# Mutating a minibinder against a SinR family protein

The target was a bacterial SinR family protein: MQTFLIGYDLNKTGQDYADLIDAIKKLSSKWWHHLDSTWIIKSNSTAIAIRDILAAHIDDNDELLVVKLTGDGAWAGFNDKGTKWLITNLPTT

The starting binder was: SLEMEYLLRAKEEFKSILAGAKNKKLAQEIVSIVNGIKTAEEAAAYVKEIMSRIEKGQPVTLSQEKKANSLVVLLGILMEIKANQ

Modelled complex:
């Protein structure tokens, strides 16, 4: 079980991306979404495999990033739920 | 068998992840890969071989890499189903 950051920049209407959001949730055992275009997920997959599946839900003009997180992180301004999730689920070391 | 039931459930869940995909060709290609797998052991063996080649810097085609990546997702879903029993 590993932790991934997913970021995207979608250049068309947002209504067409409900299936992308659904796919992110279904790929994840746990997910965090407290930024507009950024998710953190727990998955048994790989960054490349996650990118390949999510790419089916975006257009050629859209941008997608998937990065494995290794532990060092800091944040500000999230509510208690968002903060607790990060404390519990971000990798250590 | 119970193993076959878990694999069928994993396949159905994976196909639901691809539902409504804008890239119909890519989605159909992934579904075809998933449908072609008869056992979890077959999928794991393919992934292991391809990942070994990548780690060693040996040549891998785009088709082989795409298949391995799709099967990694399938096996990940299967692991979740088994863990929840």
């Amino acid at each position: 079980m590993q932790t991934f950051l997913i970021g995207y920049d979608l250049n068309k209407t947002g209504q067409d991306y409900a299936d992308l959001i659904d796919a992110i949730k279904k790929l994840s055992s746990k997910w965090w979404h407290h930024l507009d275009s950024t998710w953190i997920i727990k998955s048994n997959s790989t960054a490349i495999a996650i990118r390949d599946i999510l790419a089916a839900h975006i257009d050629d003009n859209d941008e997608l990033l998937v990065v494995k997180l290794t532990g060092d992180g800091a944040w500000a301004g999230f509510n208690d739920k968002g903060t607790k999730w990060l404390i519990t689920n971000l990798p250590t070391t | 068998s119970l193993e076959m039931e878990y694999l069928l459930r994993a396949k159905e869940e994976f196909k639901s992840i691809l539902a409504g995909a804008k890239n119909k060709k890519l989605a159909q290609e992934i579904v075809s890969i998933v449908n072609g797998i008869k056992t979890a052991e077959e999928a794991a063996a393919y992934v292991k071989e391809i990942m070994s080649r990548i780690e060693k810097g040996q040549p891998v085609t785009l088709s082989q890499e795409k298949k391995a990546n799709s099967l990694v997702v399938l096996l990940g879903i299967l692991m979740e189903i088994k863990a929840n029993q």

All structures and binding effects described here were computed, and none was measured.

## Contacts around the target's A49–H57 helix and N44

The first variant combined L18A and N69I. Binder L18, in helix 1, only grazed target I53, A56 and H57, while N69, in helix 4, rested on target A49 and hydrogen-bonded to D52. Predicted affinity fell sharply. No reliable bound structure emerged, so the cause is uncertain, but isoleucine's side chain cannot hydrogen-bond to an aspartate.

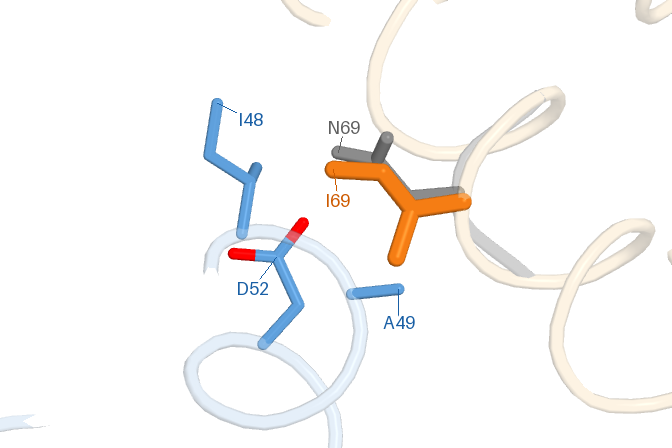
N69I overlaid on the earlier pose, with the old side chain gray, the new one orange and target I48, A49 and D52 blue. In every panel, a dashed line is a polar contact in that particular model; the text counts only contacts that most of the models share.

L26E and E80K changed a helix 2 leucine lying against target A55 and A56 and a helix 4 glutamate hydrogen-bonded to target N44. This variant ranked far below the start and could not be placed with confidence. Either charge on a nonpolar patch or the charge reversal might have been responsible.

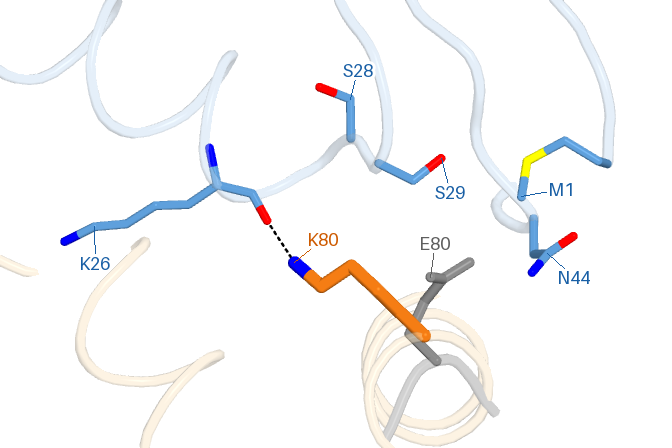
E80K near target K26, S28, S29 and N44.

Next, V73I enlarged a helix 4 valine touching target A49 and I53, while E80Y replaced the partner of target N44. The pair was expected to reduce affinity. Its binding mode was unresolved, leaving crowding by either larger side chain as only a guess.

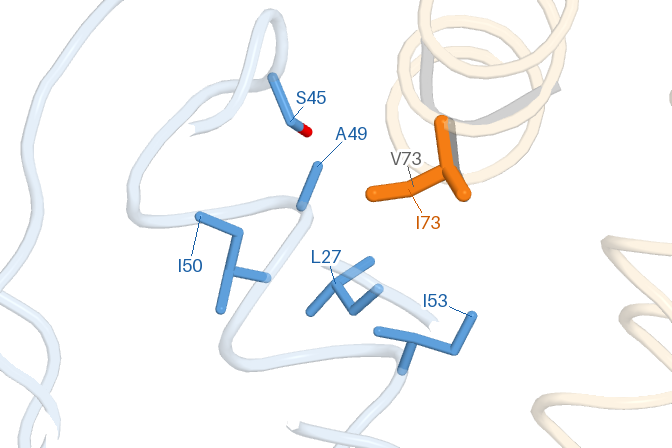
V73I beside target L27, A49 and I53.

I17D altered a helix 1 residue that nestled against target A23, K26 and L27, its backbone hydrogen-bonded to H57. The binder was predicted to bind much more weakly, with no dependable pose. Aspartate probably gave up hydrophobic packing and put a charge where water could not easily reach it.

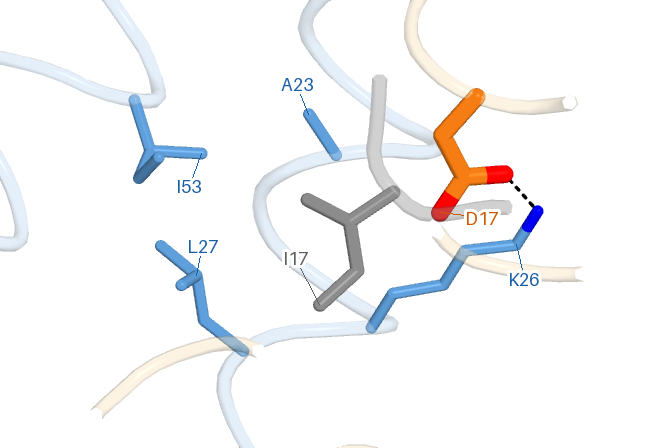
I17D among target A23, K26, L27 and I53.

Also in helix 1, F14W and L18V changed a phenylalanine resting on target I53 and the leucine brushing that same residue. The variant ranked far lower, and its docking was uncertain. Tryptophan may have been too bulky, or the β-branched valine may have suited the helix poorly.

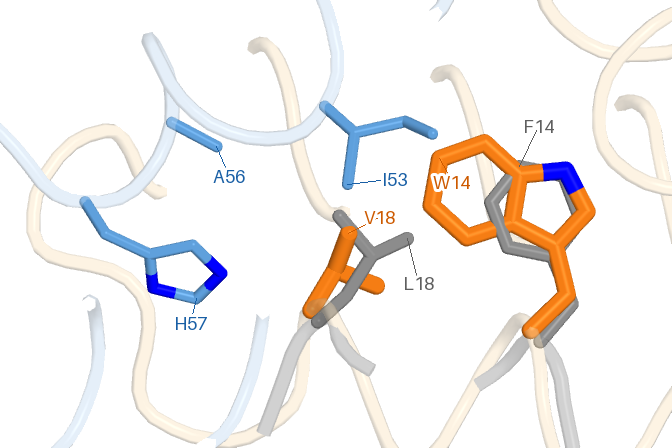
F14W and L18V facing target I53, A56 and H57.

L18M, at that lightly contacting leucine, came with V72D, at a helix 4 valine lying on target S45 and A49. Predicted affinity dropped steeply. Without a trustworthy complex, the effects of the flexible methionine and the new charge could not be separated.

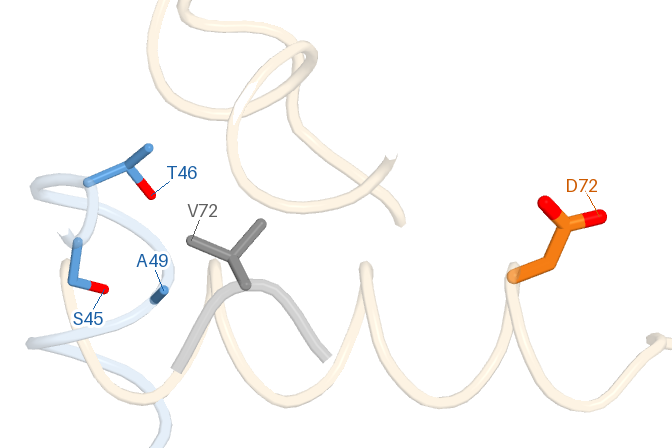
V72D overlaid on the earlier pose near target S45, T46 and A49.

## The binder's 21–23 loop and its neighbors

A21V enlarged a loop alanine touching target A56, and E80F removed the carboxylate bonded to target N44. Together they were expected to reduce affinity greatly. No clear pose was found; the loop may have lacked room for valine, and phenylalanine offers no side-chain hydrogen bond.

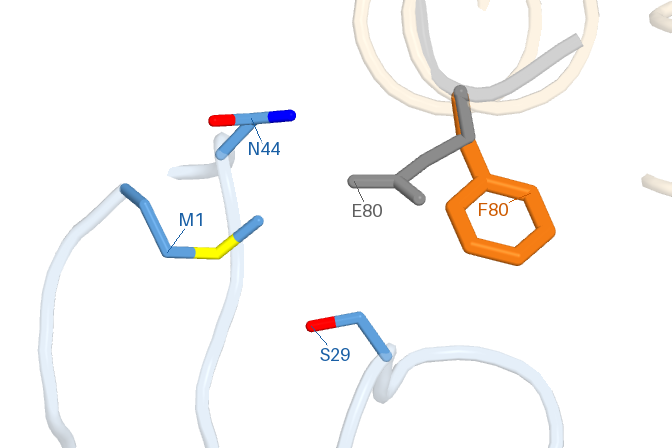
E80F overlaid on the earlier pose near target M1, S29 and N44.

K22S was paired with N69I, which again replaced the partner of target D52. Binder K22 had stretched along target Y17, H57 and I58, hydrogen-bonding to the backbones of D16 and A56. The result ranked far lower and gave no convincing complex. Serine lacks lysine's reach, although N69I could also explain the loss.

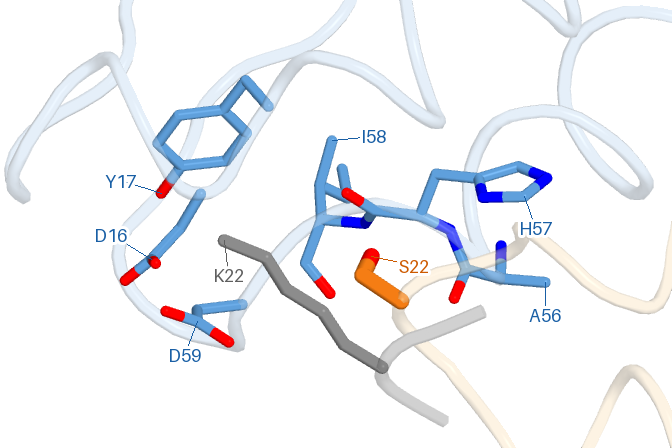
K22S overlaid on the earlier pose near target D16, Y17, H57 and I58.

L18H and A21I both altered binder residues that met target A56. Much weaker binding was predicted, without a settled orientation. A polar ring and a bulky branched side chain may have fitted poorly against this small nonpolar surface.

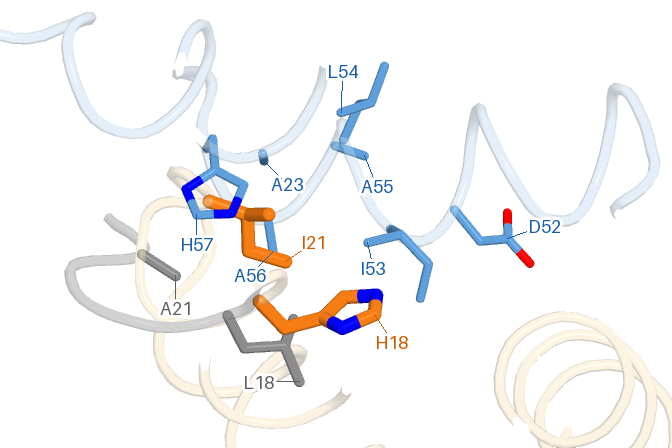
L18H and A21I overlaid on the earlier pose near target I53, A56 and H57.

A21S added a hydroxyl beside target A56, while N69F put a ring where asparagine had met target A49 and D52. Predicted affinity fell far below that of the start, still the best design so far. The pose was unreliable, but losing the hydrogen bond to target D52 was a plausible cost.

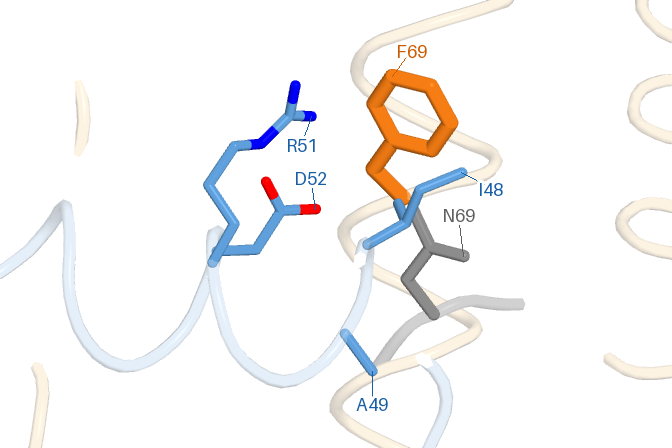
N69F beside target I48, A49, R51 and D52.

## Target D52, K26 and the surrounding surface

I30R replaced a helix 2 isoleucine that leaned on target I53. Predicted affinity rose, making this the best design so far, and the mutation was carried forward. R30 formed a salt bridge with target D52, probably because arginine was long enough to deliver a positive charge to that acid. Binder E80 also switched its hydrogen bonding from target N44 to S29.

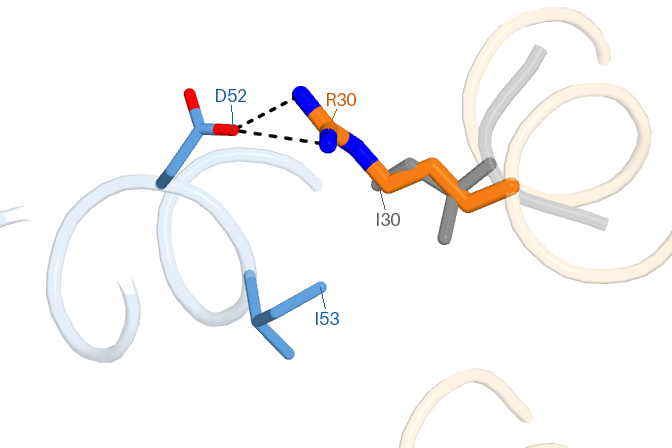
I30R with target D52 and I53.

On that background, E13L changed a helix 1 glutamate that skimmed target K26, and V72A trimmed the valine on target S45, T46 and A49. The ranking hardly moved, and neither was kept. L13 lay against target K26 and the A72 backbone bonded to target S45, but binder N23 lost its backbone bond to target A56. Gains and losses may have canceled.

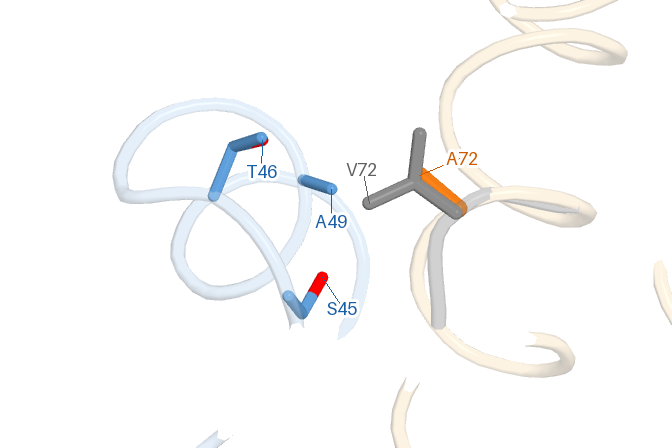
V72A beside target S45, T46 and A49.

K22M and N23D changed loop residues whose backbones both bonded to target A56; the lysine also reached target Q15, D16, Y17, H57 and I58. This variant was predicted to bind far more weakly and had no credible pose. Removing a positive charge and adding a negative one may have been unfavorable near target D16 and D59.

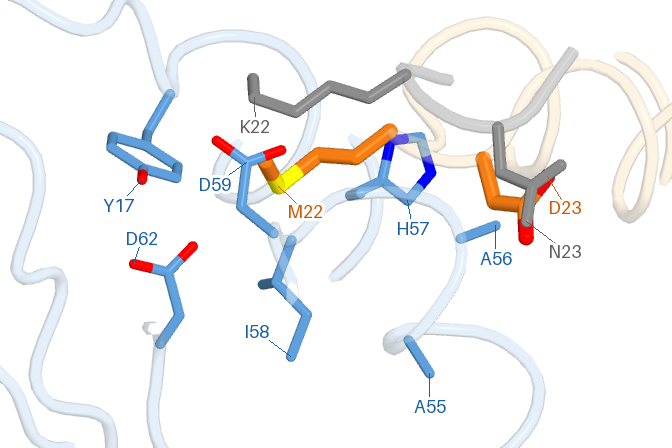
K22M and N23D overlaid on the earlier pose near target Y17, A56, H57 and D59.

M51R altered a helix 3 methionine with no consistent target contact. Predicted affinity was essentially unchanged, so the mutation was set aside. R51 only brushed target T46, probably too lightly to matter.

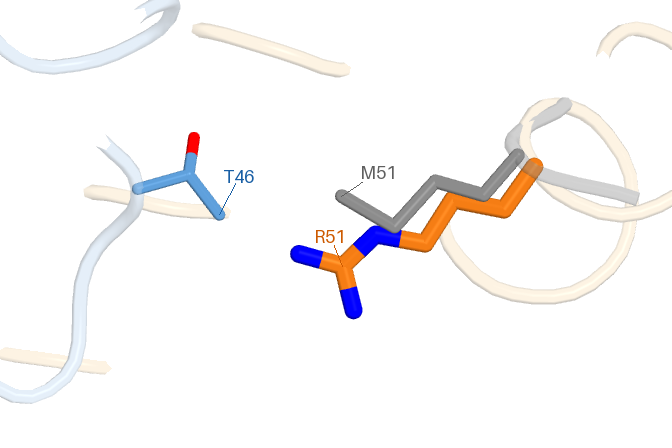
M51R near target T46.

E13F and A21S revisited the faint contact with target K26 and the loop contact with target A56. The variant ranked about level with the best design so far and was not retained. F13 settled against target K26, and S21 against target A56 and H57. Serine thus seemed tolerable, pointing to N69F as the likelier cause of the earlier drop.

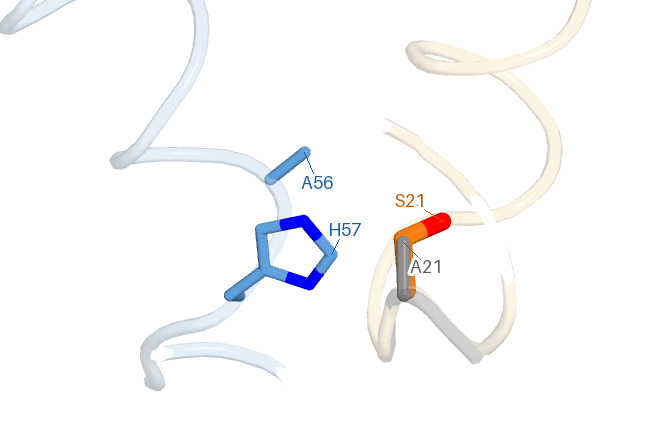
A21S beside target A56 and H57.

## The target loops around T46 and S29

E13Q removed the charge near target K26, while V72D put a charge on the position covering target S45, T46 and A49. The pair was expected to enhance affinity greatly, and both joined R30 in the best design so far. Q13 hydrogen-bonded to the backbone of target K26. D72 bonded to the backbone of target T46 and, through its own backbone, to S45.

Target T46 sits just before a helix, where exposed backbone NH groups often suit a short carboxylate, though neither mutation was tested alone. The earlier loss with V72D may therefore have reflected L18M or the absence of R30 and Q13.

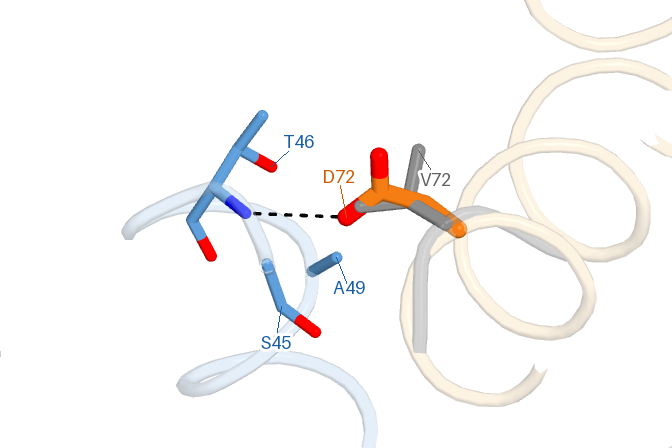
V72D with target S45, T46 and A49.

E80R replaced the glutamate now hydrogen-bonded to both the side chain and backbone of target S29. The variant ranked lower and was dropped. R80 bonded instead to the backbones of target K26, L27 and S28. Those contacts do not readily explain the decline, though glutamate may simply have matched S29 better.

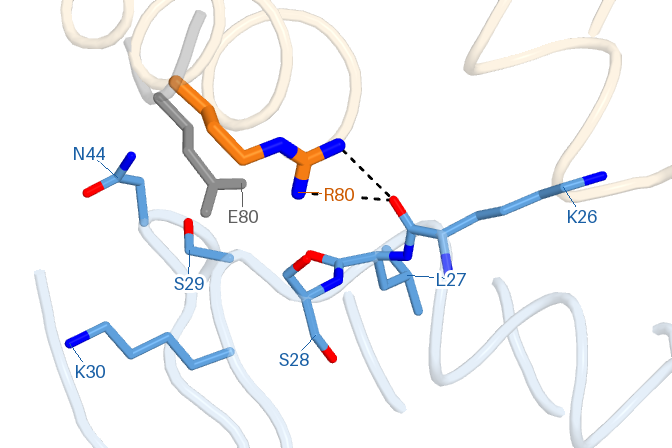
E80R near target K26, L27, S28 and S29.

M51R returned alongside I77L in helix 4; neither original residue had touched the target steadily. This variant was predicted to bind more tightly and became the best design so far. L77 reached target L27, while R51 skimmed target T46, I48 and A49. Elsewhere, binder K66 gained a salt bridge to target D52, L18 settled onto target I53 and D72 bonded to the side chain of target T46, although K22 lost its bond to target D16.

Since M51R alone had been neutral, leucine's hydrophobic contact is an appealing explanation. The background had changed, however, so the credit remains shared.

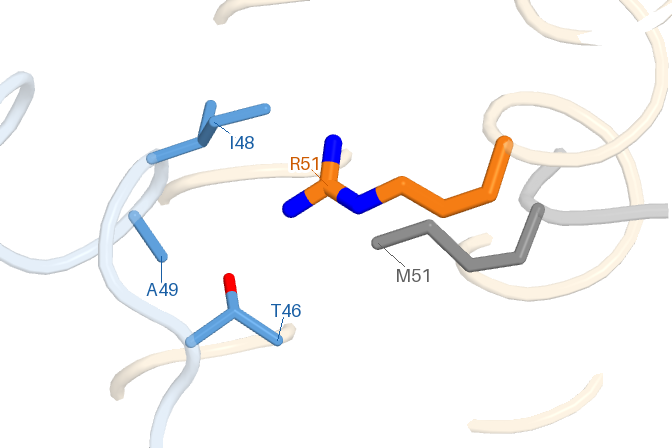
M51R near target T46, I48 and A49.

D72E lengthened the acid bonded to target S45 and T46, and E80R again replaced the partner of target S29. Predicted affinity fell. E72 still bonded to the side chain of target T46 but no longer to its backbone, and R80 reached the backbones of target K26 and S28. Binder Q13 lost its bond to target K26, and L77 its contact with target L27. E80R had already ranked lower alone, so any cost of D72E remained uncertain.

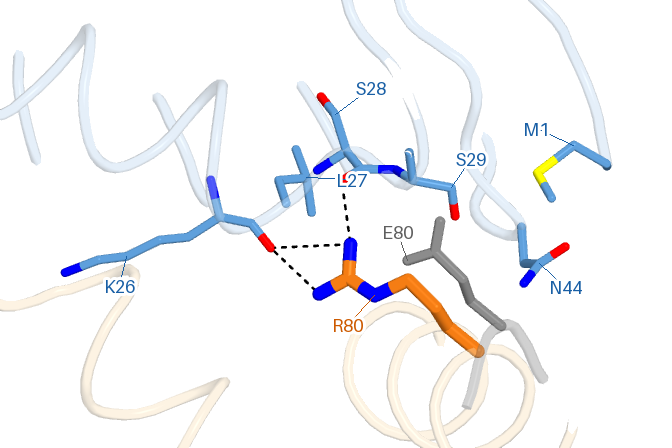
E80R with target K26, L27, S28, S29 and N44.

## The whole interface

The best design overall carried E13Q, I30R, M51R, V72D and I77L. It ranked far higher than the start and had a confidently predicted interface.

Its sequence was: SLEMEYLLRAKEQFKSILAGAKNKKLAQERVSIVNGIKTAEEAAAYVKEIRSRIEKGQPVTLSQEKKANSLDVLLGLLMEIKANQ

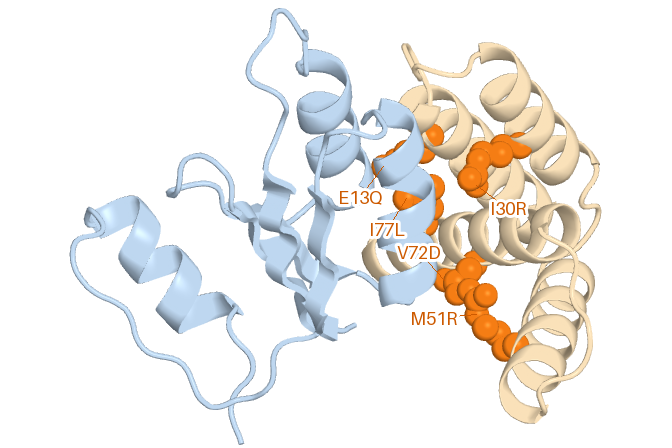
The final complex, with the target pale blue, the binder pale orange and side chains that differ from the start as orange spheres.

The predictions favored a hydrophobic center, with binder F14, I17, L18, V73 and L77 covering target A23, L27, A49 and I53. Around it, they favored well-matched polar groups: R30, K66 and N69 at target D52, aspartate at binder position 72 for target T46, glutamine at 13 for the backbone of target K26, and glutamate at 80 for target S29. In the binder loop, they favored a small residue at 21 and keeping K22 along target H57 to D59.

The clearest things to avoid were aspartate at binder position 17 and arginine at 80, each tested alone. Hydrophobic replacements for N69, branched residues at 21 and substitutions of L18 or K22 also accompanied large predicted losses, but only in pairs, so those warnings are less certain.